Interviewer: The site on this DinB-like domain-containing protein from Bacillaceae has a tryptophan in a loop, beside a lysine, with histidines on the surrounding helices.

The target is: MNQQKETVIENCHHTLEWIENLHNISEEKWRKPIAKGKWTVAEVVGHFIYWDQYFINRIPEIIDESTLTQVDIESVNQEASRESKTKSKEEIFERFHQVREELIQLLQSLDDDLWDQEFHTNNGQYTLYGDLKRLINHDQHHIKQLEHVIY

The starting minibinder, 67 residues long, is: SIEERAERLSKRLEERGMTIEELAKAIGLSENTIDDMLVDEEYLNQLLFVVDNYTDKDFKKAYKVVQ

A model of the two together, with the target as the first chain:
């Protein structure tokens, strides 16, 4: 197993398990902003769903050296927030589990040699680990943000 | 780290006499999205570019963040 590949996959499993442990929080905590002006717990989990889908779509584009799909960060975040407000806690956790498992399966399917390669797209030069560090940093940021809710 | 990037943004905002609320308004992003951008050095560089050019009102209308 390539060490970079293993690191990304271990992070994905950790985040999945950590977030799913929140399932038993009250509906009030689930829907309350984490702090003034911040997202609710529901919005953070919905946010993971949308950004996991972003990476699921992006990884093949990098490997194929395709033109990378550009996204509007605020638009993605607004849609994730809207979706989290219309769906139940159970629906959101079920969807997160499904999408994160899909991402893990995709990562596991990648040949180890791909993690040593540099890919050239119209948008520049990429490595899988260099790009996926954004996912790791993103997961760690929100877990840290949510730890204060549980206390 | 996110903490280091947050500190760099905060320091640059202070140097320019700009608040995080003014930055959010200038680029049309929520503060939650700005927090999210701190996970990545390239996103931080985009934020710092806006901060460095804050006094140019026409720039504010044209700037967009792309991933």
């Amino acid at each position: 197993m390539n060490q970079q590949k293993e690191t990304v996959i271990e992070n994905c499993h950790h985040t999945l398990e950590w977030i799913e442990n929140l399932h038993n929080i009250s509906e009030e905590k689930w829907r309350k902003p984490i702090a003034k002006g911040k997202w609710t717990v529901a919005e953070v989990v919905g946010h993971f769903i949308y950004w996991d889908q972003y990476f699921i779509n992006r990884i093949p584009e990098i490997i194929d050296e395709s033109t990378l799909t550009q996204v509007d960060i605020e638009s993605v975040n607004q849609e994730a927030s809207r979706e989290s407000k219309t769906k139940s806690k159970e629906e959101i956790f079920e969807r997160f589990h499904q999408v994160r498992e899909e991402l893990i399966q995709l990562l596991q399917s990648l040949d180890d040699d791909l993690w040593d390669q540099e890919f050239h797209t119209n948008n520049g030069q990429y490595t899988l680990y260099g790009d996926l560090k954004r996912l790791i940093n993103h997961d760690q940021h929100h877990i840290k943000q949510l730890e204060h809710v549980i206390y | 780290s996110i903490e280091e990037r947050a500190e760099r943004l905060s320091k640059r905002l202070e140097e320019r006499g700009m608040t995080i609320e003014e930055l959010a308004k200038a680029i049309g992003l929520s503060e939650n999205t700005i927090d999210d951008m701190l996970v990545d050095e390239e996103y931080l560089n985009q934020l710092l570019f806006v901060v460095d050019n804050y006094t140019d009102k026409d720039f504010k209308k044209a700037y967009k963040v792309v991933q």

What kind of evidence do we have?

Designer: All the structures and binding effects are computed, and none of these binders has been made or tested. Each round substitutes binder residues in the working design, the best so far, and is compared with it. The starting design has no reliable docking position.

Interviewer: Round one puts tyrosine in place of Glu3 and phenylalanine in place of Asn32, neither with established contacts. What happens?

Designer: Predicted affinity is essentially unchanged, so neither is kept. Phe32 lies against the target's Trp39, His47, Asn77 and His142, and Tyr3 grazes its Lys144, but these contacts bring no evident benefit.

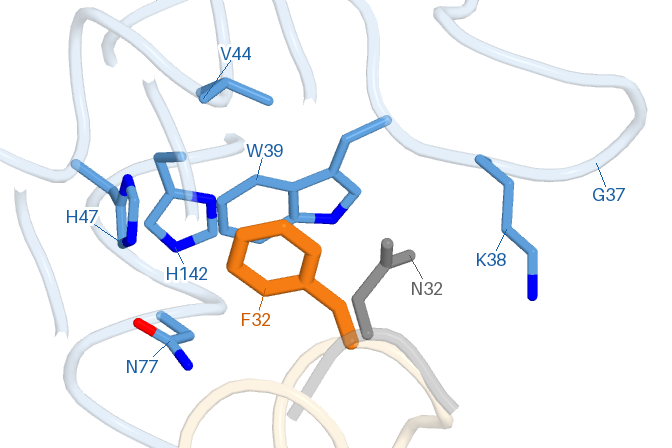
Phenylalanine in place of Asn32 near the target's Trp39 and His47, with the old side chain gray, the new one orange and target residues blue. These views use one predicted model apiece and draw its polar contacts as dashes; some don't hold up in repeat predictions, and the text doesn't count them.

Interviewer: What about serine in place of Glu31, in the third helix, also without defined contacts?

Designer: That is expected to enhance affinity, and it enters the working design. Ser31 only brushes the target's Gly37 and Lys38, so direct contact explains little. A small side chain may let the helix settle beside that loop, where the binder's Asn32 now forms hydrogen bonds.

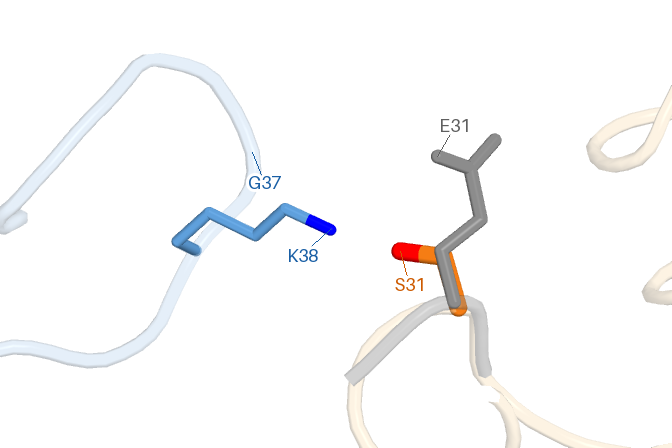
Serine in place of Glu31, with the target's Gly37 and Lys38.

Interviewer: Next come alanine in place of Leu29 and tyrosine in place of Asn32. The leucine rests on the target's Glu74. The asparagine packs against its Lys38 and Trp39 and hydrogen-bonds to the backbone of Gly37 and Trp39.

Designer: The pair is predicted to bind far worse, with no dependable pose. A bulky ring probably cannot reproduce the amide's backbone bonds, though the smaller residue at 29 could contribute.

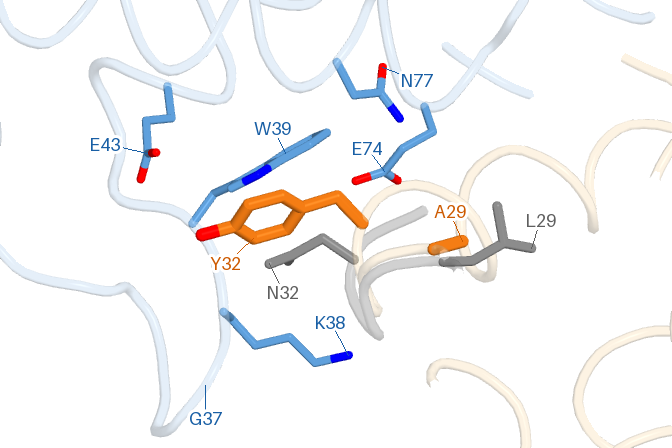
Tyrosine in place of Asn32 and alanine in place of Leu29, with the target's Lys38, Trp39 and Glu74.

Interviewer: And leucine in place of Asn32, with isoleucine in place of Val39, which sits against the target's His138 and His141?

Designer: Predicted affinity is much lower, and the docking is again uncertain. Leucine is near asparagine in size, but its side chain cannot hydrogen-bond. That may be the cause, or isoleucine may crowd the histidines.

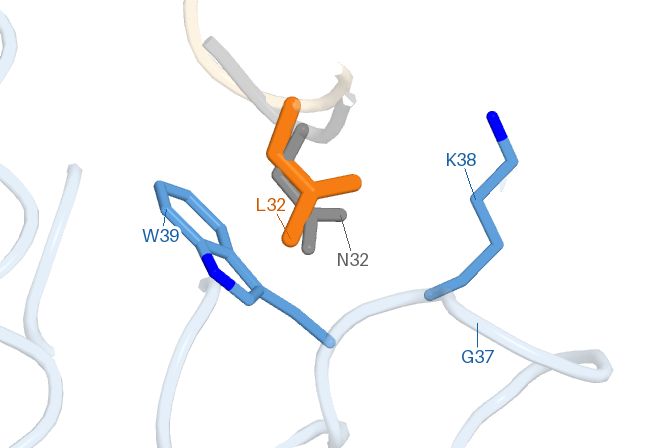
Leucine in place of Asn32, with the target's Gly37, Lys38 and Trp39.

Interviewer: Round five has lysine in place of that same Asn32 and valine in place of Ile2, which contacts the target's His141.

Designer: The calculation disfavors it and finds no reliable placement. Lysine can donate hydrogen bonds, but is probably too long here and brings positive charge toward the target's Lys38. The valine's share is unknown.

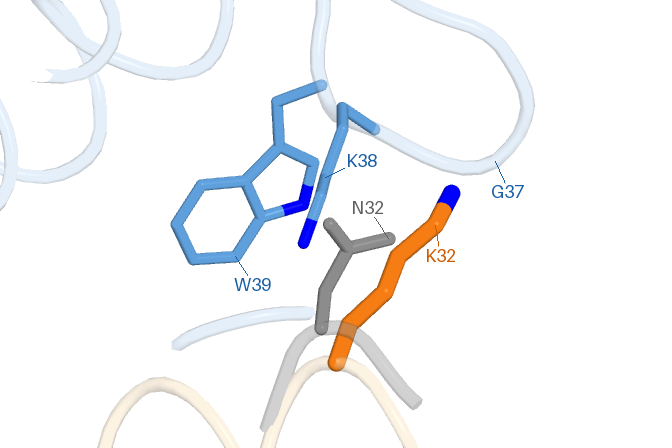
Lysine in place of Asn32, beside the target's Gly37, Lys38 and Trp39.

Interviewer: How about lysine in place of Arg5 and asparagine in place of Glu42? Neither original has a lasting target contact.

Designer: Together they are predicted to stabilize the complex, and both are kept. Lys5 makes no steady contact, while Asn42, in the fourth helix, meets the target's Arg134, and the binder's Tyr43 gains Trp51. That may outweigh what goes: the Ile2 and Leu29 packing, and Asn32's bond to the target's Gly37. Neither substitution can be credited alone.

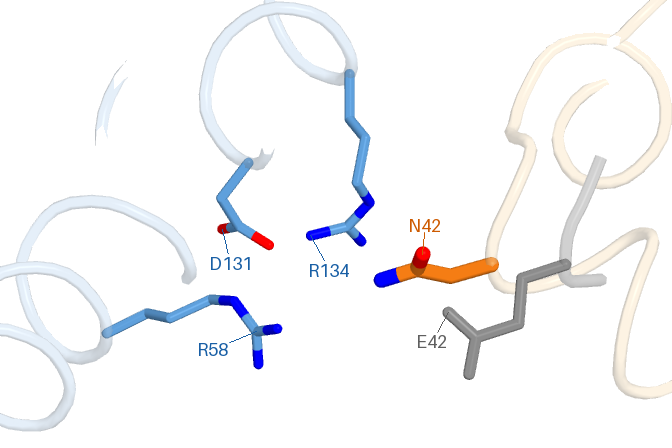
Asparagine in place of Glu42, with the target's Arg58, Asp131 and Arg134.

Interviewer: Now glutamate in place of Tyr43, which lies on the target's Trp51 and Ile73, and alanine in place of Tyr63, which skims Ile73.

Designer: These are expected to reduce affinity. Glu43 retains Ile73 but loses Trp51, and Ala63 has no persistent contact. A carboxylate is plausibly a poor substitute for a ring on this nonpolar patch.

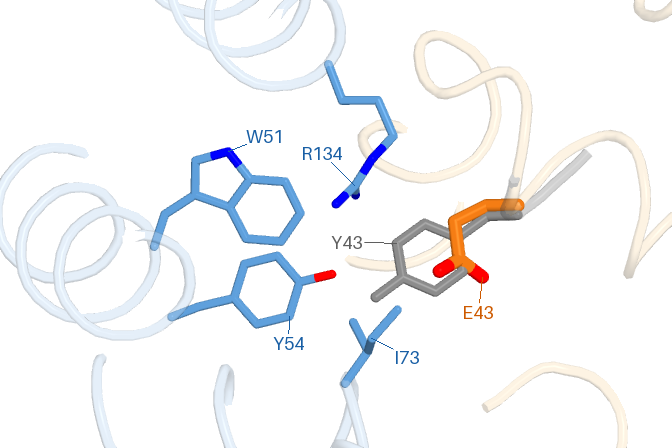
Glutamate in place of Tyr43, with the target's Trp51 and Ile73.

Interviewer: Round eight takes threonine in place of Gly28, a loop residue just reaching the target's Glu74, and tyrosine in place of Asn32, which still holds its Lys38 and Trp39.

Designer: The calculation strongly disfavors this, and no trustworthy pose emerges. Threonine might strain the loop, but tyrosine at 32 has now accompanied a large drop twice, pointing toward the lost backbone bond.

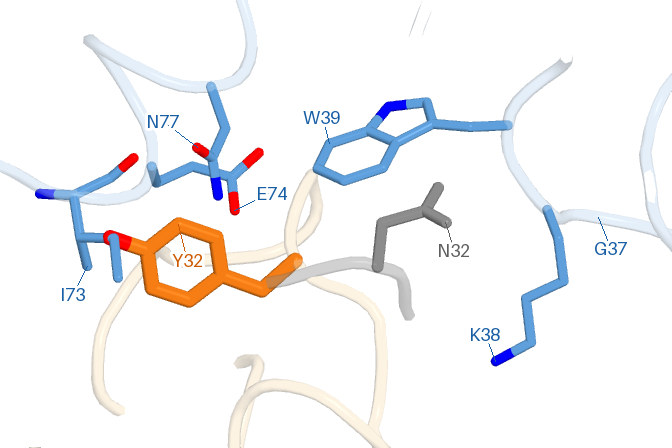
Tyrosine in place of Asn32, overlaid on the earlier design's pose, near the target's Lys38 and Trp39.

Interviewer: What of valine in place of Ile2, now grazing the target's Asn137, and alanine in place of Thr55, a loop residue without steady contacts?

Designer: Predicted affinity is higher, so both are carried forward. Val2 still grazes Asn137 and Ala55 gains no partner, so the contacts do not explain the improvement.

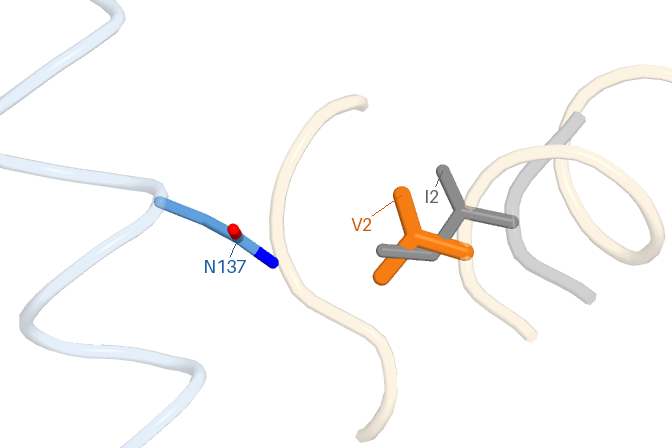
Valine in place of Ile2, with the target's Asn137.

Interviewer: And isoleucine in place of Val65, in the fifth helix, away from the target?

Designer: It is predicted to bind about as well, and is not kept. Ile65 has no steady target contact either.

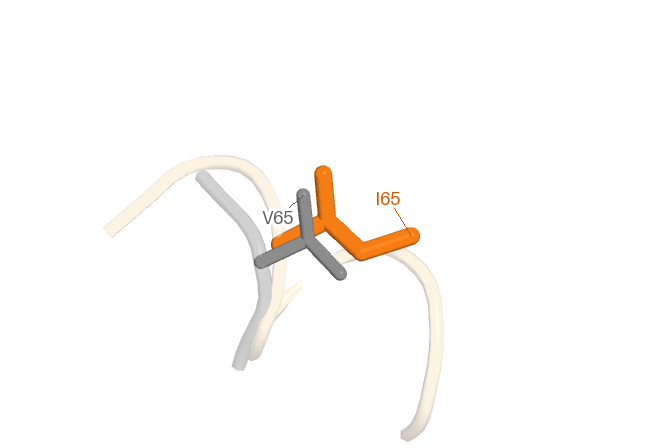
Isoleucine in place of Val65, with no target residue close enough to draw.

Interviewer: Round eleven is threonine in place of Asp35, which forms a salt bridge with the target's Lys38.

Designer: This is predicted to destabilize the complex greatly. Thr35 meets the target's His141 instead. The binder's Asn32 loses Lys38 and its bond to Trp39, and its Met37 leaves Ile73, despite new packing by Val2, Leu29 and Val39. The salt bridge seems to hold the whole helix in position.

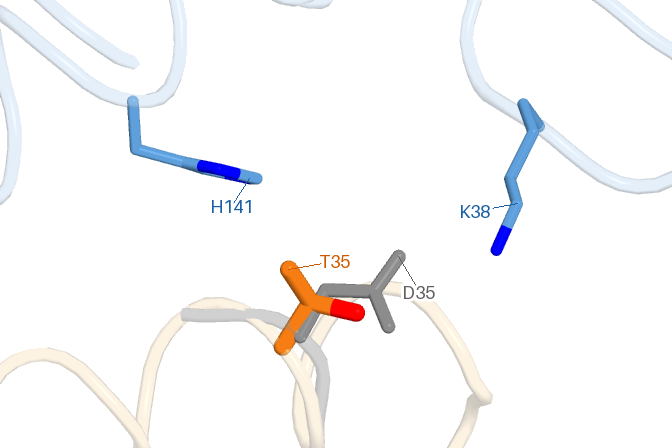
Threonine in place of Asp35, with the target's Lys38 and His141.

Interviewer: Then phenylalanine in place of Tyr63, at the edge of the target's Ile73, and leucine in place of Val66, which has no regular partner?

Designer: Predicted affinity hardly moves, and the working design stands. Phe63 still skims Ile73, Leu66 brushes the target's Gln70, and the binder's Gln67 gains a hydrogen bond to the Ile73 backbone. These contacts look peripheral.

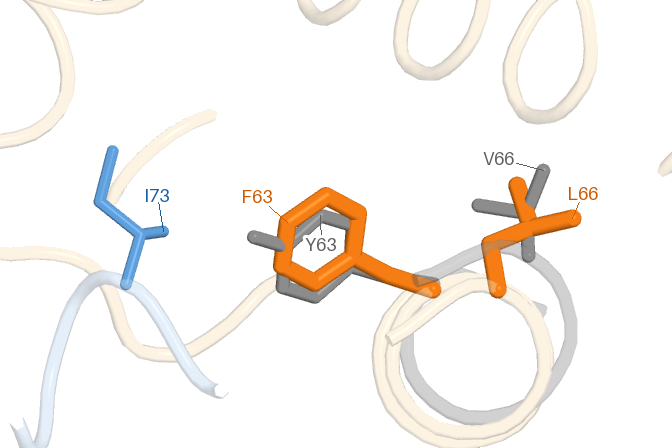
Phenylalanine in place of Tyr63 and leucine in place of Val66, with the target's Ile73.

Interviewer: Next is glutamine in place of Asp36, which hydrogen-bonds to the target's His47 and His142, plus aspartate in place of Asn42, which leans on its Arg134.

Designer: The calculation favors the pair, and both stay. Gln36 packs against the target's His47, Trp51, Ile73 and His138 and hydrogen-bonds to Asn77. Asp42 forms salt bridges with its Arg58 and Arg134, despite the like charge of Asp131 nearby. The binder's Thr33 loses packing on Glu74, and Tyr43 on Trp51. A longer, neutral side chain filling the pocket could explain the gain, as could the added charge pairing.

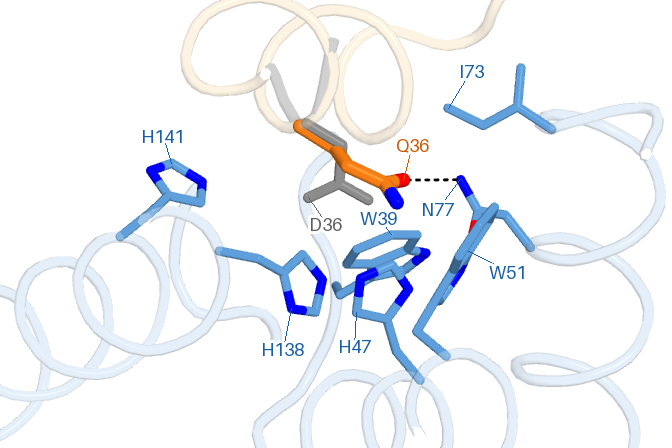
Glutamine in place of Asp36, among the target's His47, Trp51, Ile73, Asn77 and His138.

Interviewer: What about leucine in place of Ser31, beside the target's Gly37 and Lys38, with aspartate in place of Thr33, which packs on its Ile73 and hydrogen-bonds to Glu74 and Asn77?

Designer: That is expected to reduce affinity sharply. Leu31 merely grazes Lys38, and Asp33 retains only Asn77. The binder's Ser30 also loses its bonds to Glu74, although Asp35 gains bonds to the target's His141 and Gln145. Repulsion between Asp33 and Glu74 is a likely cause, but leucine's bulk may matter too.

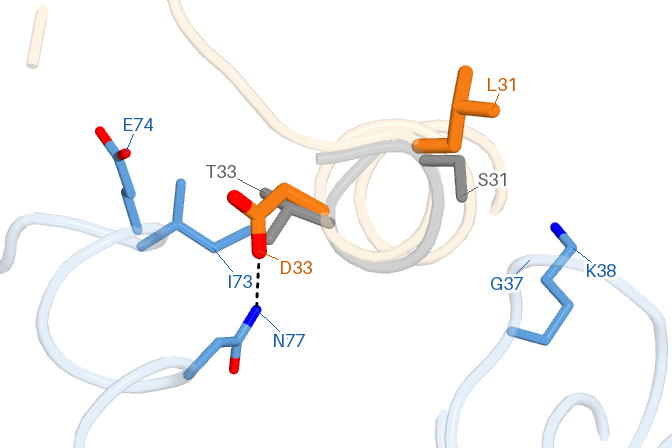
Aspartate in place of Thr33 and leucine in place of Ser31, with the target's Lys38, Ile73, Glu74 and Asn77.

Interviewer: Round fifteen puts glutamate in place of Asp40, a loop residue salt-bridged to the target's Arg134.

Designer: Predicted affinity falls a long way. Glu40 keeps the bridge, but the binder's Gln36 loses His47 and its Asp42 loses Arg58. New contacts from Thr33 and Val39 do not compensate. The extra methylene apparently shifts the binder out of register.

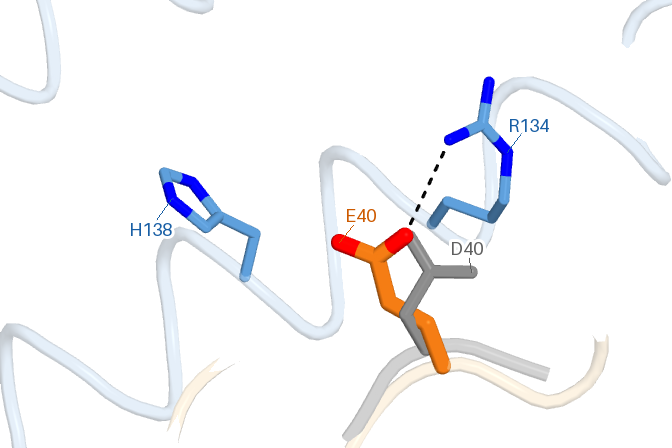
Glutamate in place of Asp40, with the target's Arg134 and His138.

Interviewer: And glutamate in place of Asp42, which bridges the target's Arg58 and Arg134?

Designer: The calculation has no real preference, so aspartate stays. Glu42 makes the same bridges and is also near the target's Asp131. This position seems to have room for either length.

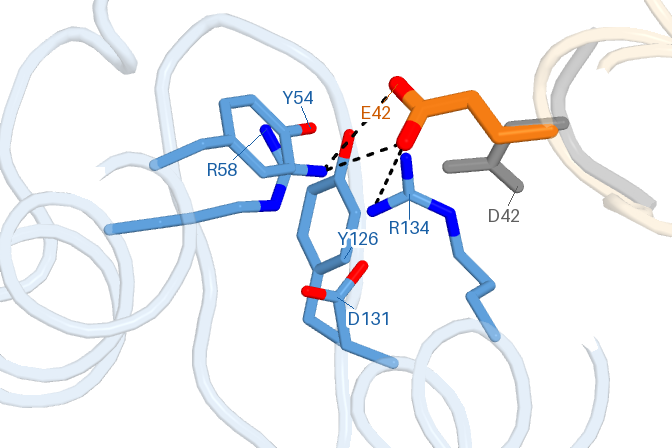
Glutamate in place of Asp42, with the target's Arg58, Asp131 and Arg134.

Interviewer: Now glutamate in place of Ser31, lightly touching the target's Gly37 and Lys38, and aspartate in place of Gln36, which occupies the pocket by its His47 and Trp51.

Designer: This double reversion is predicted to bind worse. Glu31 forms a salt bridge with Lys38, Asp36 regains its histidine bonds, and the binder's Thr33 and Tyr43 recover their packing. Losing glutamine's broad contact may cost more, though serine was already preferred at 31 on its own.

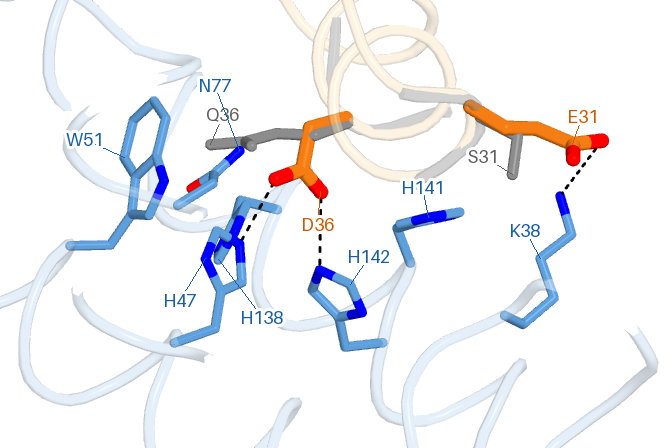
Aspartate in place of Gln36 and glutamate in place of Ser31, with the target's Lys38, His47, Trp51 and His142.

Interviewer: What about alanine in place of Leu29, now only skimming the target's Glu74, with glutamate in place of Asp40, the partner of its Arg134?

Designer: The pair is predicted to destabilize the complex severely. Both residues keep their contacts, but the binder's Gln36 loses His47 and Trp51, and Asp42 loses Arg58. This echoes Glu40 alone, making it the likelier cause.

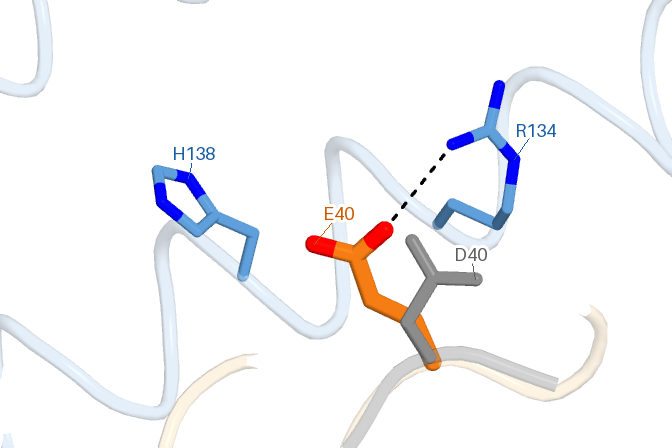
Glutamate in place of Asp40, shown with the target's Arg134 and His138.

Interviewer: Which design comes out best overall?

Designer: The one from round thirteen, carrying Val2, Lys5, Ser31, Gln36, Asp42 and Ala55. It has a confidently modelled interface and is predicted to bind far better than the start.

Its sequence is: SVEEKAERLSKRLEERGMTIEELAKAIGLSSNTIDQMLVDEDYLNQLLFVVDNYADKDFKKAYKVVQ

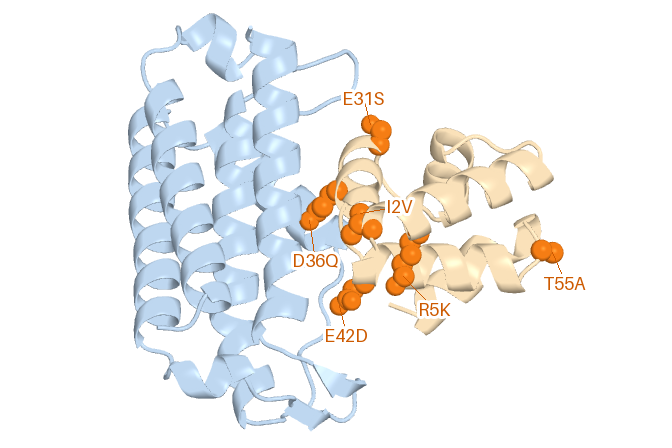
The final complex, with the target pale blue, the binder pale orange and side chains that differ from the start as orange spheres.

Interviewer: So what does this target want from a binder?

Designer: The predictions favor a mostly polar third helix with precisely sized side chains. At the target's Lys38 and Trp39 loop, they favor a small Ser31, Asn32 for backbone bonding and Asp35 for the salt bridge. The binder's Ser30 and Thr33 offer hydroxyls to Glu74, and its neutral Gln36 fills the pocket by His47 and Trp51. Its Met37 and Tyr43 cover the target's Ile73, and Val39 rests on His141. The target's Arg58 and Arg134 suit acids, with aspartate specifically at binder position 40 and either length at 42.

The predictions argue against removing the charge at 35 or lengthening the acid at 40. Less certainly, since those substitutions come in pairs, they also disfavor replacing Asn32 or putting acids at 33 and 43.